Reading the interface of a minibinder against a DUF1398 protein

The starting design is a 79-residue minibinder that lays two helices against a mostly helical face of its target, a DUF1398 domain-containing protein from Alphaproteobacteria. Every structure and binding outcome here comes from prediction, and none from measurement.

Target sequence: MNEDFRLTAQNCMQAAHSGALSFPEIVGTLMQAGFEGYTVDFRCGEVTYYHSSGAIARFADALGEGKVAENFGVEEIRAAIAEAQALLPGYTYAGFCQKVRSAGCAAYHVSIVGRRAVYFGKTGECHVEYFPQQG

Starting design: DDDDDDDDGDGDKKNKKKFVKMLRALIRFFNDLARIVPELIEEARENGEDEEFIEALARLYKALLKIALALMAIKKKNQ

Predicted structure:
Amino acid sequence: MNEDFRLTAQNCMQAAHSGALSFPEIVGTLMQAGFEGYTVDFRCGEVTYYHSSGAIARFADALGEGKVAENFGVEEIRAAIAEAQALLPGYTYAGFCQKVRSAGCAAYHVSIVGRRAVYFGKTGECHVEYFPQQG
Amino acid sequence: DDDDDDDDGDGDKKNKKKFVKMLRALIRFFNDLARIVPELIEEARENGEDEEFIEALARLYKALLKIALALMAIKKKNQ
Repeated sequence: MNEDFRLTAQNCMQAAHSGALSFPEIVGTLMQAGFEGYTVDFRCGEVTYYHSSGAIARFADALGEGKVAENFGVEEIRAAIAEAQALLPGYTYAGFCQKVRSAGCAAYHVSIVGRRAVYFGKTGECHVEYFPQQG
Repeated sequence: DDDDDDDDGDGDKKNKKKFVKMLRALIRFFNDLARIVPELIEEARENGEDEEFIEALARLYKALLKIALALMAIKKKNQ
């Protein structure tokens, strides 16, 4: 049974929702637990975590679920990402989700293996946000 | 000079199975405890607790997750 990694993923999702961990801390935790990445789908309201063993942990994401705009606005998406990474005062996960959905983001995939996040629109357009390089 | 890995009686495998079961229980315990802390942080913010207390809860949360990760790594080595 893959209960251990499911519990880790659940805590990371809760940490993202509450702001208890920064994005780098979430990625670091998932990486140490053996995750390859995760996908947030705003239209079906789910988050799916992919473990290197092939096991999958999937959770409902009611805070993320919502209407997605038709047009894909890269600059608005980049601004929302910057707020989330900095955990600015007033930041919430629900607010981040609303901003990227309003900018046309239907889903995003965080690849720990690829050290990047890919944001997808209903148009097939995407934006790649690379993890910061470490010196 | 130690042949414990060749002492392949049921005792050594039982000891490893027991150890792994203990690790699994501890991993569950620390993850379950960690799950409470973000809600406690939100309650503390709503109650107007000072930032030192909220930061202490955040540190507790991170420590609980790190302990669970360390136990998972040890369990993986023993499986």

From the binder's first helix, I27, N31 and R35 run along target D4, L7, Q10, N11 and Q14. From its second, Y61, L65 and L69 cover a largely nonpolar stretch that includes target A15, A20, L21, T29 and A33. Binder M72 rests against target D4, while binder K62 and K75 form salt bridges with target E25 and D4, respectively.

Each mutant is compared with the parent sequence, meaning the best design so far. Mutations always refer to binder residues.

The P38V and R45I form of the binder is predicted to grip the target about as tightly as the parent sequence. Both positions lie in the first helix. Proline grazes target S18 and A20, whereas valine rests against Q14, and position 45 only brushes S18 with either side chain. Binder E42 gains contact with target S18, while binder R35 loses its packing against target Q10. These shifts may offset one another, and neither mutation is kept.

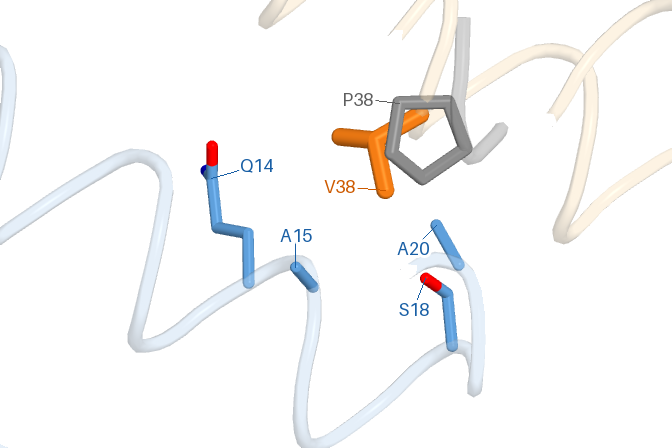
P38V beside target Q14, A15, S18 and A20, with the old side chain in gray, the new one in orange and target residues in blue. Dashes in these pictures mark polar contacts in a single prediction; only those that persist from model to model count as bonds in the text.

Computationally, the binder carrying R35S binds unfavorably compared with the parent sequence. Arginine reaches from the first helix to hydrogen-bond with target Q10 and lie along Q10 and Q14. With serine, only a backbone hydrogen bond to target N11 appears. The short side chain probably cannot reach the two glutamines.

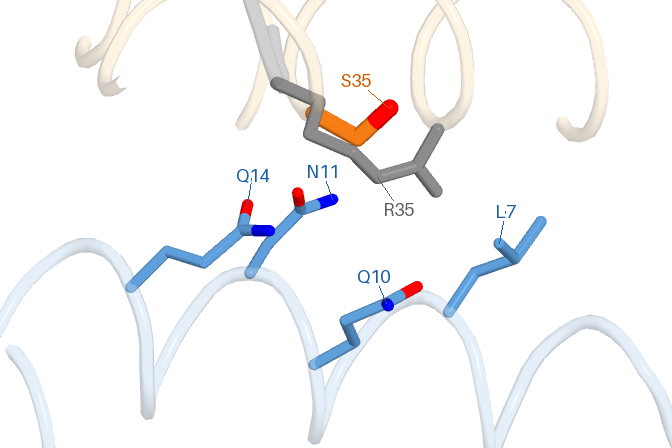
R35S with target L7, Q10, N11 and Q14.

The R35K variant shows reduced predicted binding. Lysine keeps the positive charge and much of the length, yet the binder can no longer be placed reliably on the target. Charge alone seems insufficient, and arginine's broad, flat guanidinium group may suit this polar surface better. R35 stays.

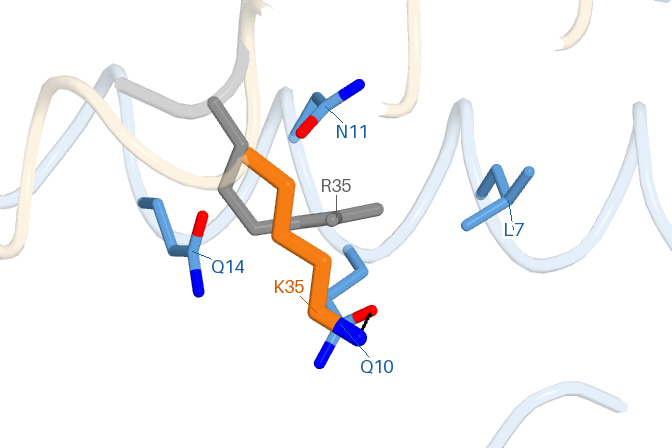
R35K with target L7, Q10, N11 and Q14.

Set against the parent sequence, M72I is predicted to be weaker. In the second helix, the flexible methionine lies against target D4. Isoleucine branches close to the backbone and may fit that space less well, although the mutant's docking is too uncertain to show this.

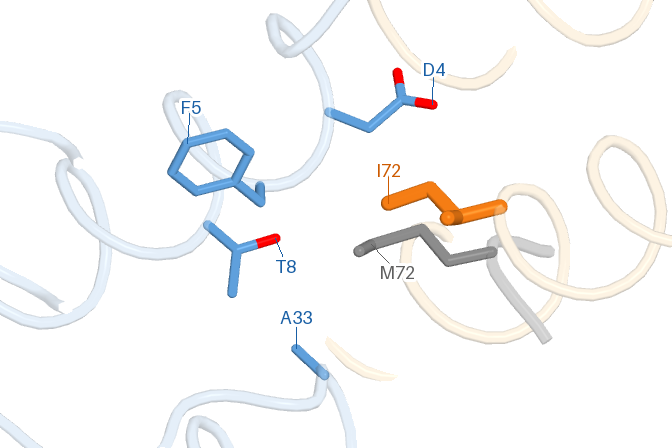
M72I with target D4, F5, T8 and A33.

The R45Q form is expected to hold the target about as tightly as the parent sequence. Arginine only skims target S18, and glutamine makes no lasting contact. The charge at this edge of the interface appears to matter little, and the parent sequence is unchanged.

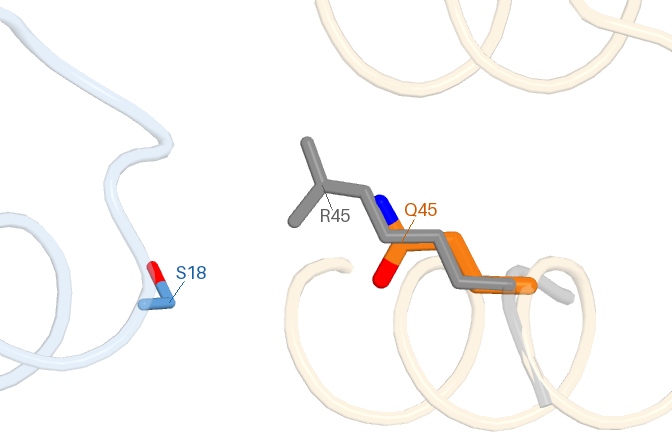
R45Q near target S18.

In the modelling, the binder carrying L26I compares unfavorably with the parent sequence. This first-helix leucine has no consistent contact with the target, and the mutant has no dependable placement, so contacts do not explain the result. Isoleucine may disturb the binder's own packing.

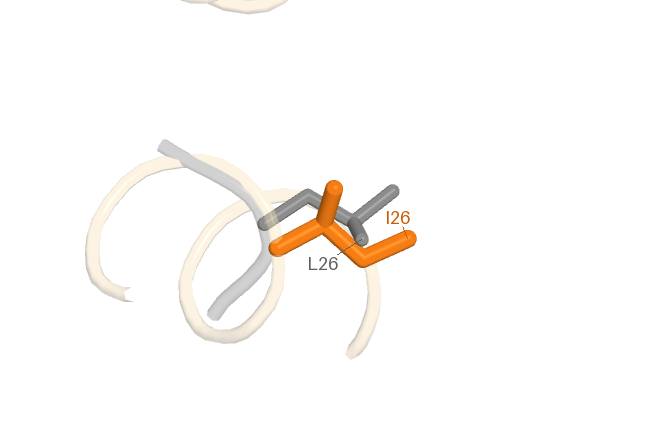
L26I, with no target residue close enough to be drawn.

The L69S variant has poorer predicted binding. From the second helix, leucine covers target T29, Q32 and A33. Serine is small and polar, and with it the prediction settles on no clear arrangement of the complex. The loss of nonpolar cover is the likely cause.

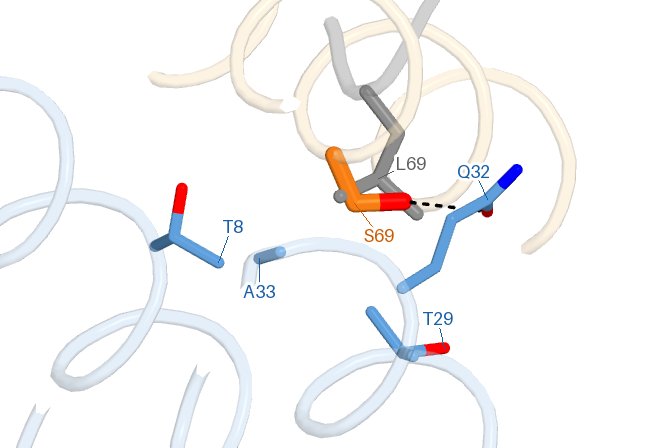
L69S with target T8, T29, Q32 and A33.

For M72F, the prediction is far weaker binding than for the parent sequence. A rigid ring replaces the methionine next to target D4, and the binder's position again becomes uncertain. Since isoleucine also fares poorly, the site seems to need a slender, adaptable chain rather than just any hydrophobic one.

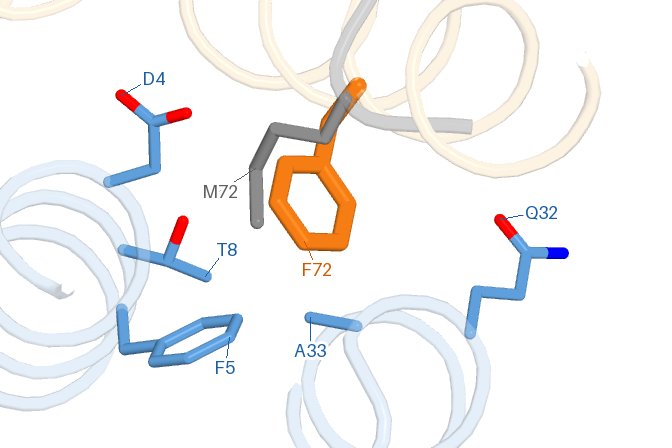
M72F with target D4, F5, T8, Q32 and A33.

The N31F form is predicted to grip the target far more tightly. In the first helix, asparagine touches target L7 and hydrogen-bonds to N11. Phenylalanine gives up the side-chain hydrogen bond and lies against both L7 and T8, while binder L69 loses contact with target A33. Burying a ring against leucine and the threonine methyl group is probably worth more than a polar bond that water can also supply. This mutant becomes the parent sequence.

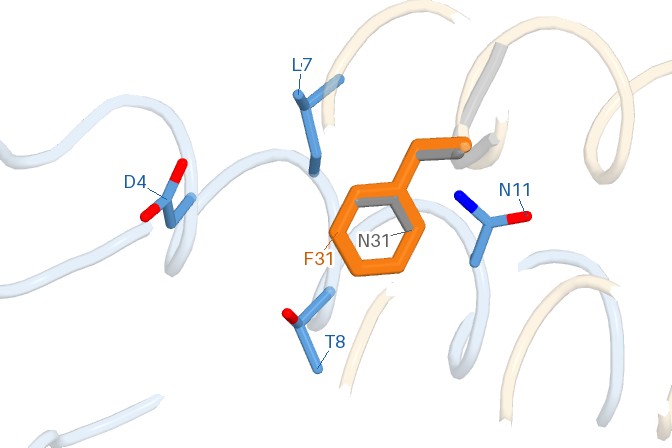
N31F with target D4, L7, T8 and N11.

Computationally, the binder carrying A58K and Y61F, both in the second helix, binds favorably compared with the parent sequence. Alanine makes no lasting contact, whereas lysine lies along target loop residues G19 and A20 and hydrogen-bonds to the G19 backbone. Phenylalanine loses tyrosine's hydrogen bond to the target N11 backbone, but touches N11 and stays against A15, A20 and L21. Binder I41 also meets target A20. Either mutation could account for the gain, and both are carried forward.

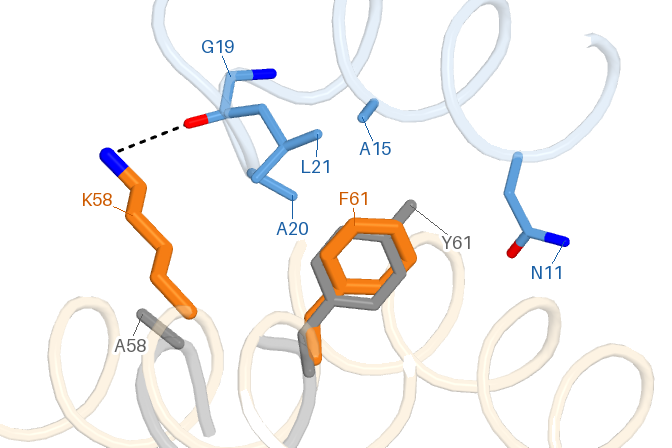
A58K and Y61F with target N11, A15, G19, A20 and L21.

The L69V variant shows reduced binding in the prediction. Leucine now rests on target Q32. Valine touches both Q32 and A33, but binder I27 loses contact with target D4. The shorter, branched side chain may shift how the helices sit, so touching an extra residue need not mean a better fit.

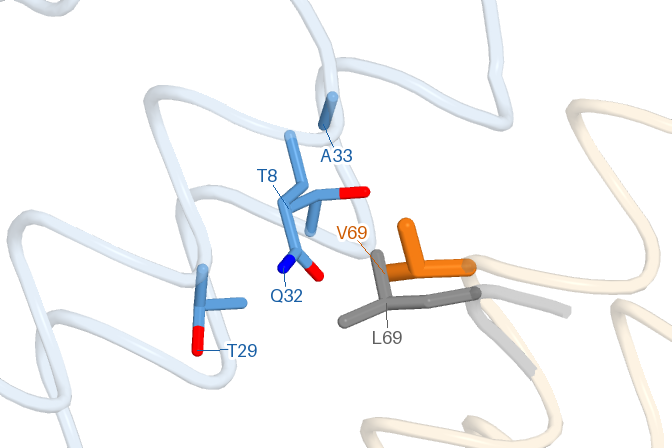
L69V with target T8, T29, Q32 and A33.

Relative to the parent sequence, L69R is computed to be far weaker. Arginine replaces the packing against target Q32 with a hydrogen bond, and binder I27 again leaves target D4. The bond probably cannot repay the cost of placing a long, charged group here. Together with serine and valine, this suggests that both leucine's shape and its nonpolar character matter.

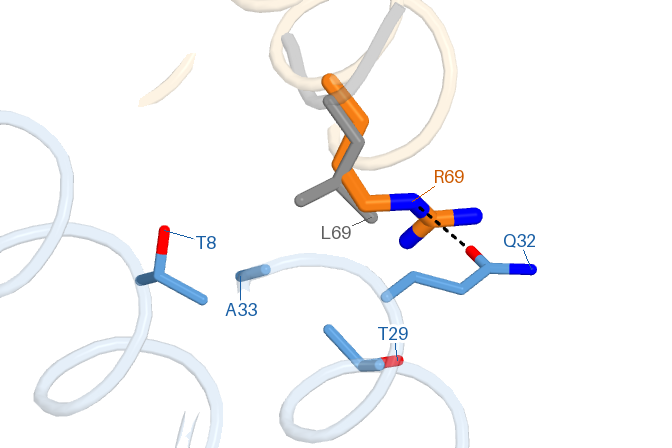
L69R with target T8, T29, Q32 and A33.

The E42F and K58G form is expected to grip the target less tightly. In the first helix, glutamate grazes target S18, while phenylalanine finds no stable contact. Glycine at 58 gives up the hydrogen bond and packing at target G19 and A20, and binder F61 loses touch with target N11. Losing lysine is a plausible cause, especially as glycine also destabilizes helices, but the two mutations are not separated. Both are discarded.

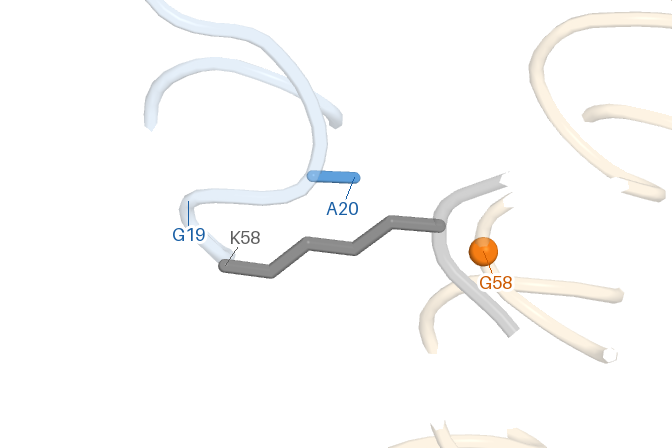
K58G with target G19 and A20.

By computation, the binder carrying E42V binds comparably to the parent sequence. Valine brushes target S18 much as glutamate does, and binder R35 picks up packing against target Q14. Position 42 seems not to need its charge, which fits the suspicion that K58G drives the previous loss without proving it. E42 stays.

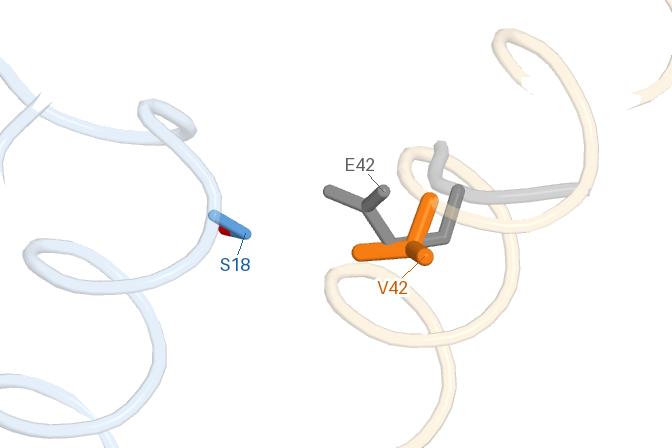
E42V near target S18.

The A34L variant shows greatly reduced predicted binding. Alanine in the first helix only just reaches target N11. Leucine presses against it, and so does binder F31, but binder I27 loses target D4 and binder R35 loses its packing on target Q10. The added bulk may act as a wedge where the helix needs to lie close.

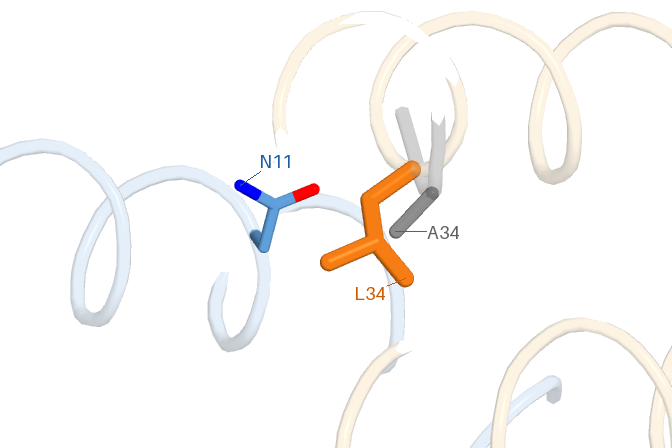
A34L beside target N11.

Compared with the parent sequence, K75R is predicted to be weaker. Both side chains form a salt bridge from the second helix to target D4, so the contacts leave the difference unexplained. Lysine is retained.

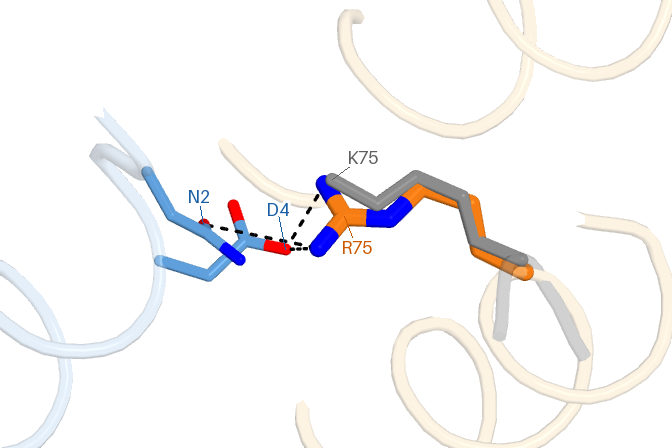
K75R with target N2 and D4.

The P38S form is predicted to hold the target more tightly. Proline grazes target Q14 and S18, and serine lightly touches these and A15. The larger changes lie nearby: binder I41 and E42 settle against target S18, and binder R35 shifts its packing from target Q10 to Q14. Removing proline may relax the first helix, and serine's small size may let it approach closely. Valine, tried on an earlier parent sequence and together with R45I, gave no gain, so removing proline may not be enough. P38S is carried forward.

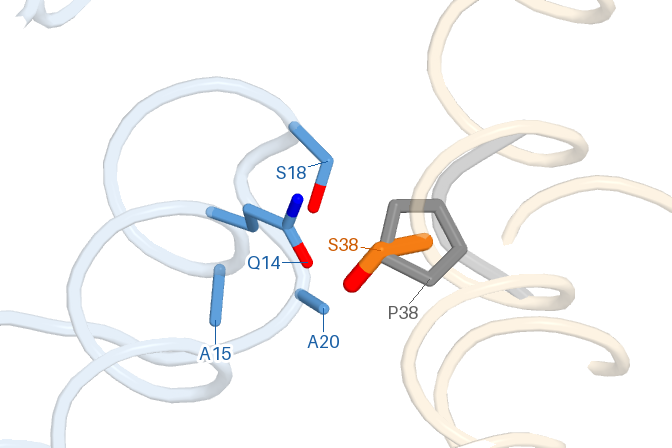
P38S with target Q14, A15, S18 and A20.

In the modelling, the binder carrying D32N binds about as well as the parent sequence. Aspartate and asparagine alike only skim target L7 from the first helix, so the charge here appears unimportant. The mutation is not kept.

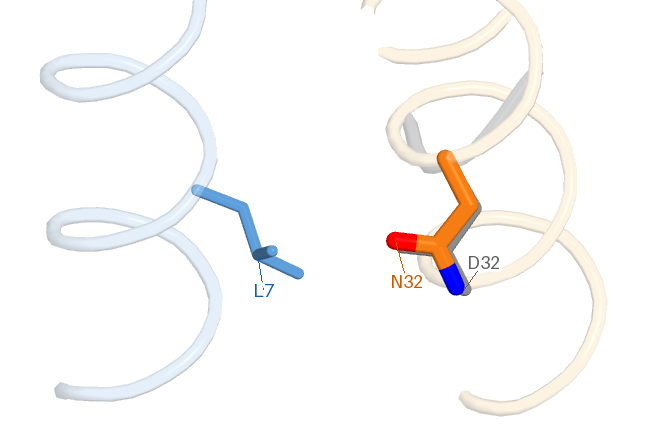
D32N near target L7.

The best design overall carries N31F, P38S, A58K and Y61F. It is predicted to bind far better than the starting design, and its interface is modelled with confidence.

Final design: DDDDDDDDGDGDKKNKKKFVKMLRALIRFFFDLARIVSELIEEARENGEDEEFIEALKRLFKALLKIALALMAIKKKNQ

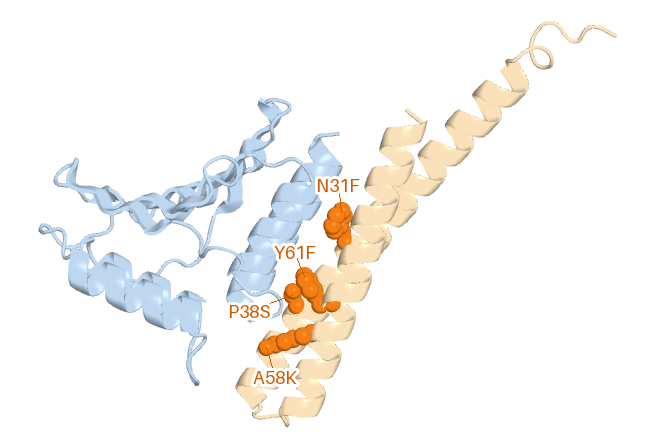
The whole final complex, with the target in pale blue, the binder in pale orange and the side chains that differ from the start as orange spheres.

Along the binder's first helix, the predictions favor an aromatic ring at 31 against target L7 and T8, the largest gain from any single mutation. They favor arginine at 35 beside target Q14, and small residues at 34 and 38, where the helix passes target N11 and Q14. Binder I41 covers target S18 and A20. Positions 32, 42 and 45 tolerate some substitution, even though in the final model binder E42 lies against target H17 and S18, and binder R45 bonds to the S18 backbone.

Along the second helix, the predictions favor lysine at 58 together with phenylalanine at 61, covering target A15 and the loop from G19 to L21. They also favor leucine at 69 against target Q32, methionine at 72 against target D4, and lysine at 75 paired with that aspartate. Binder L65 on target L21 and T29, and the salt bridges from binder R28 and K62 to target E3 and E25, complete the modelled interface but are untested by mutation.

The changes to avoid, according to the predictions, are added bulk at 34, a ring or early branch at 72, and a shorter or charged residue at 69. Even mild-looking swaps such as L26I, R35K and K75R are disfavored. Overall, the predictions favor nonpolar side chains that fit closely, with charged ones reaching the polar groups around them.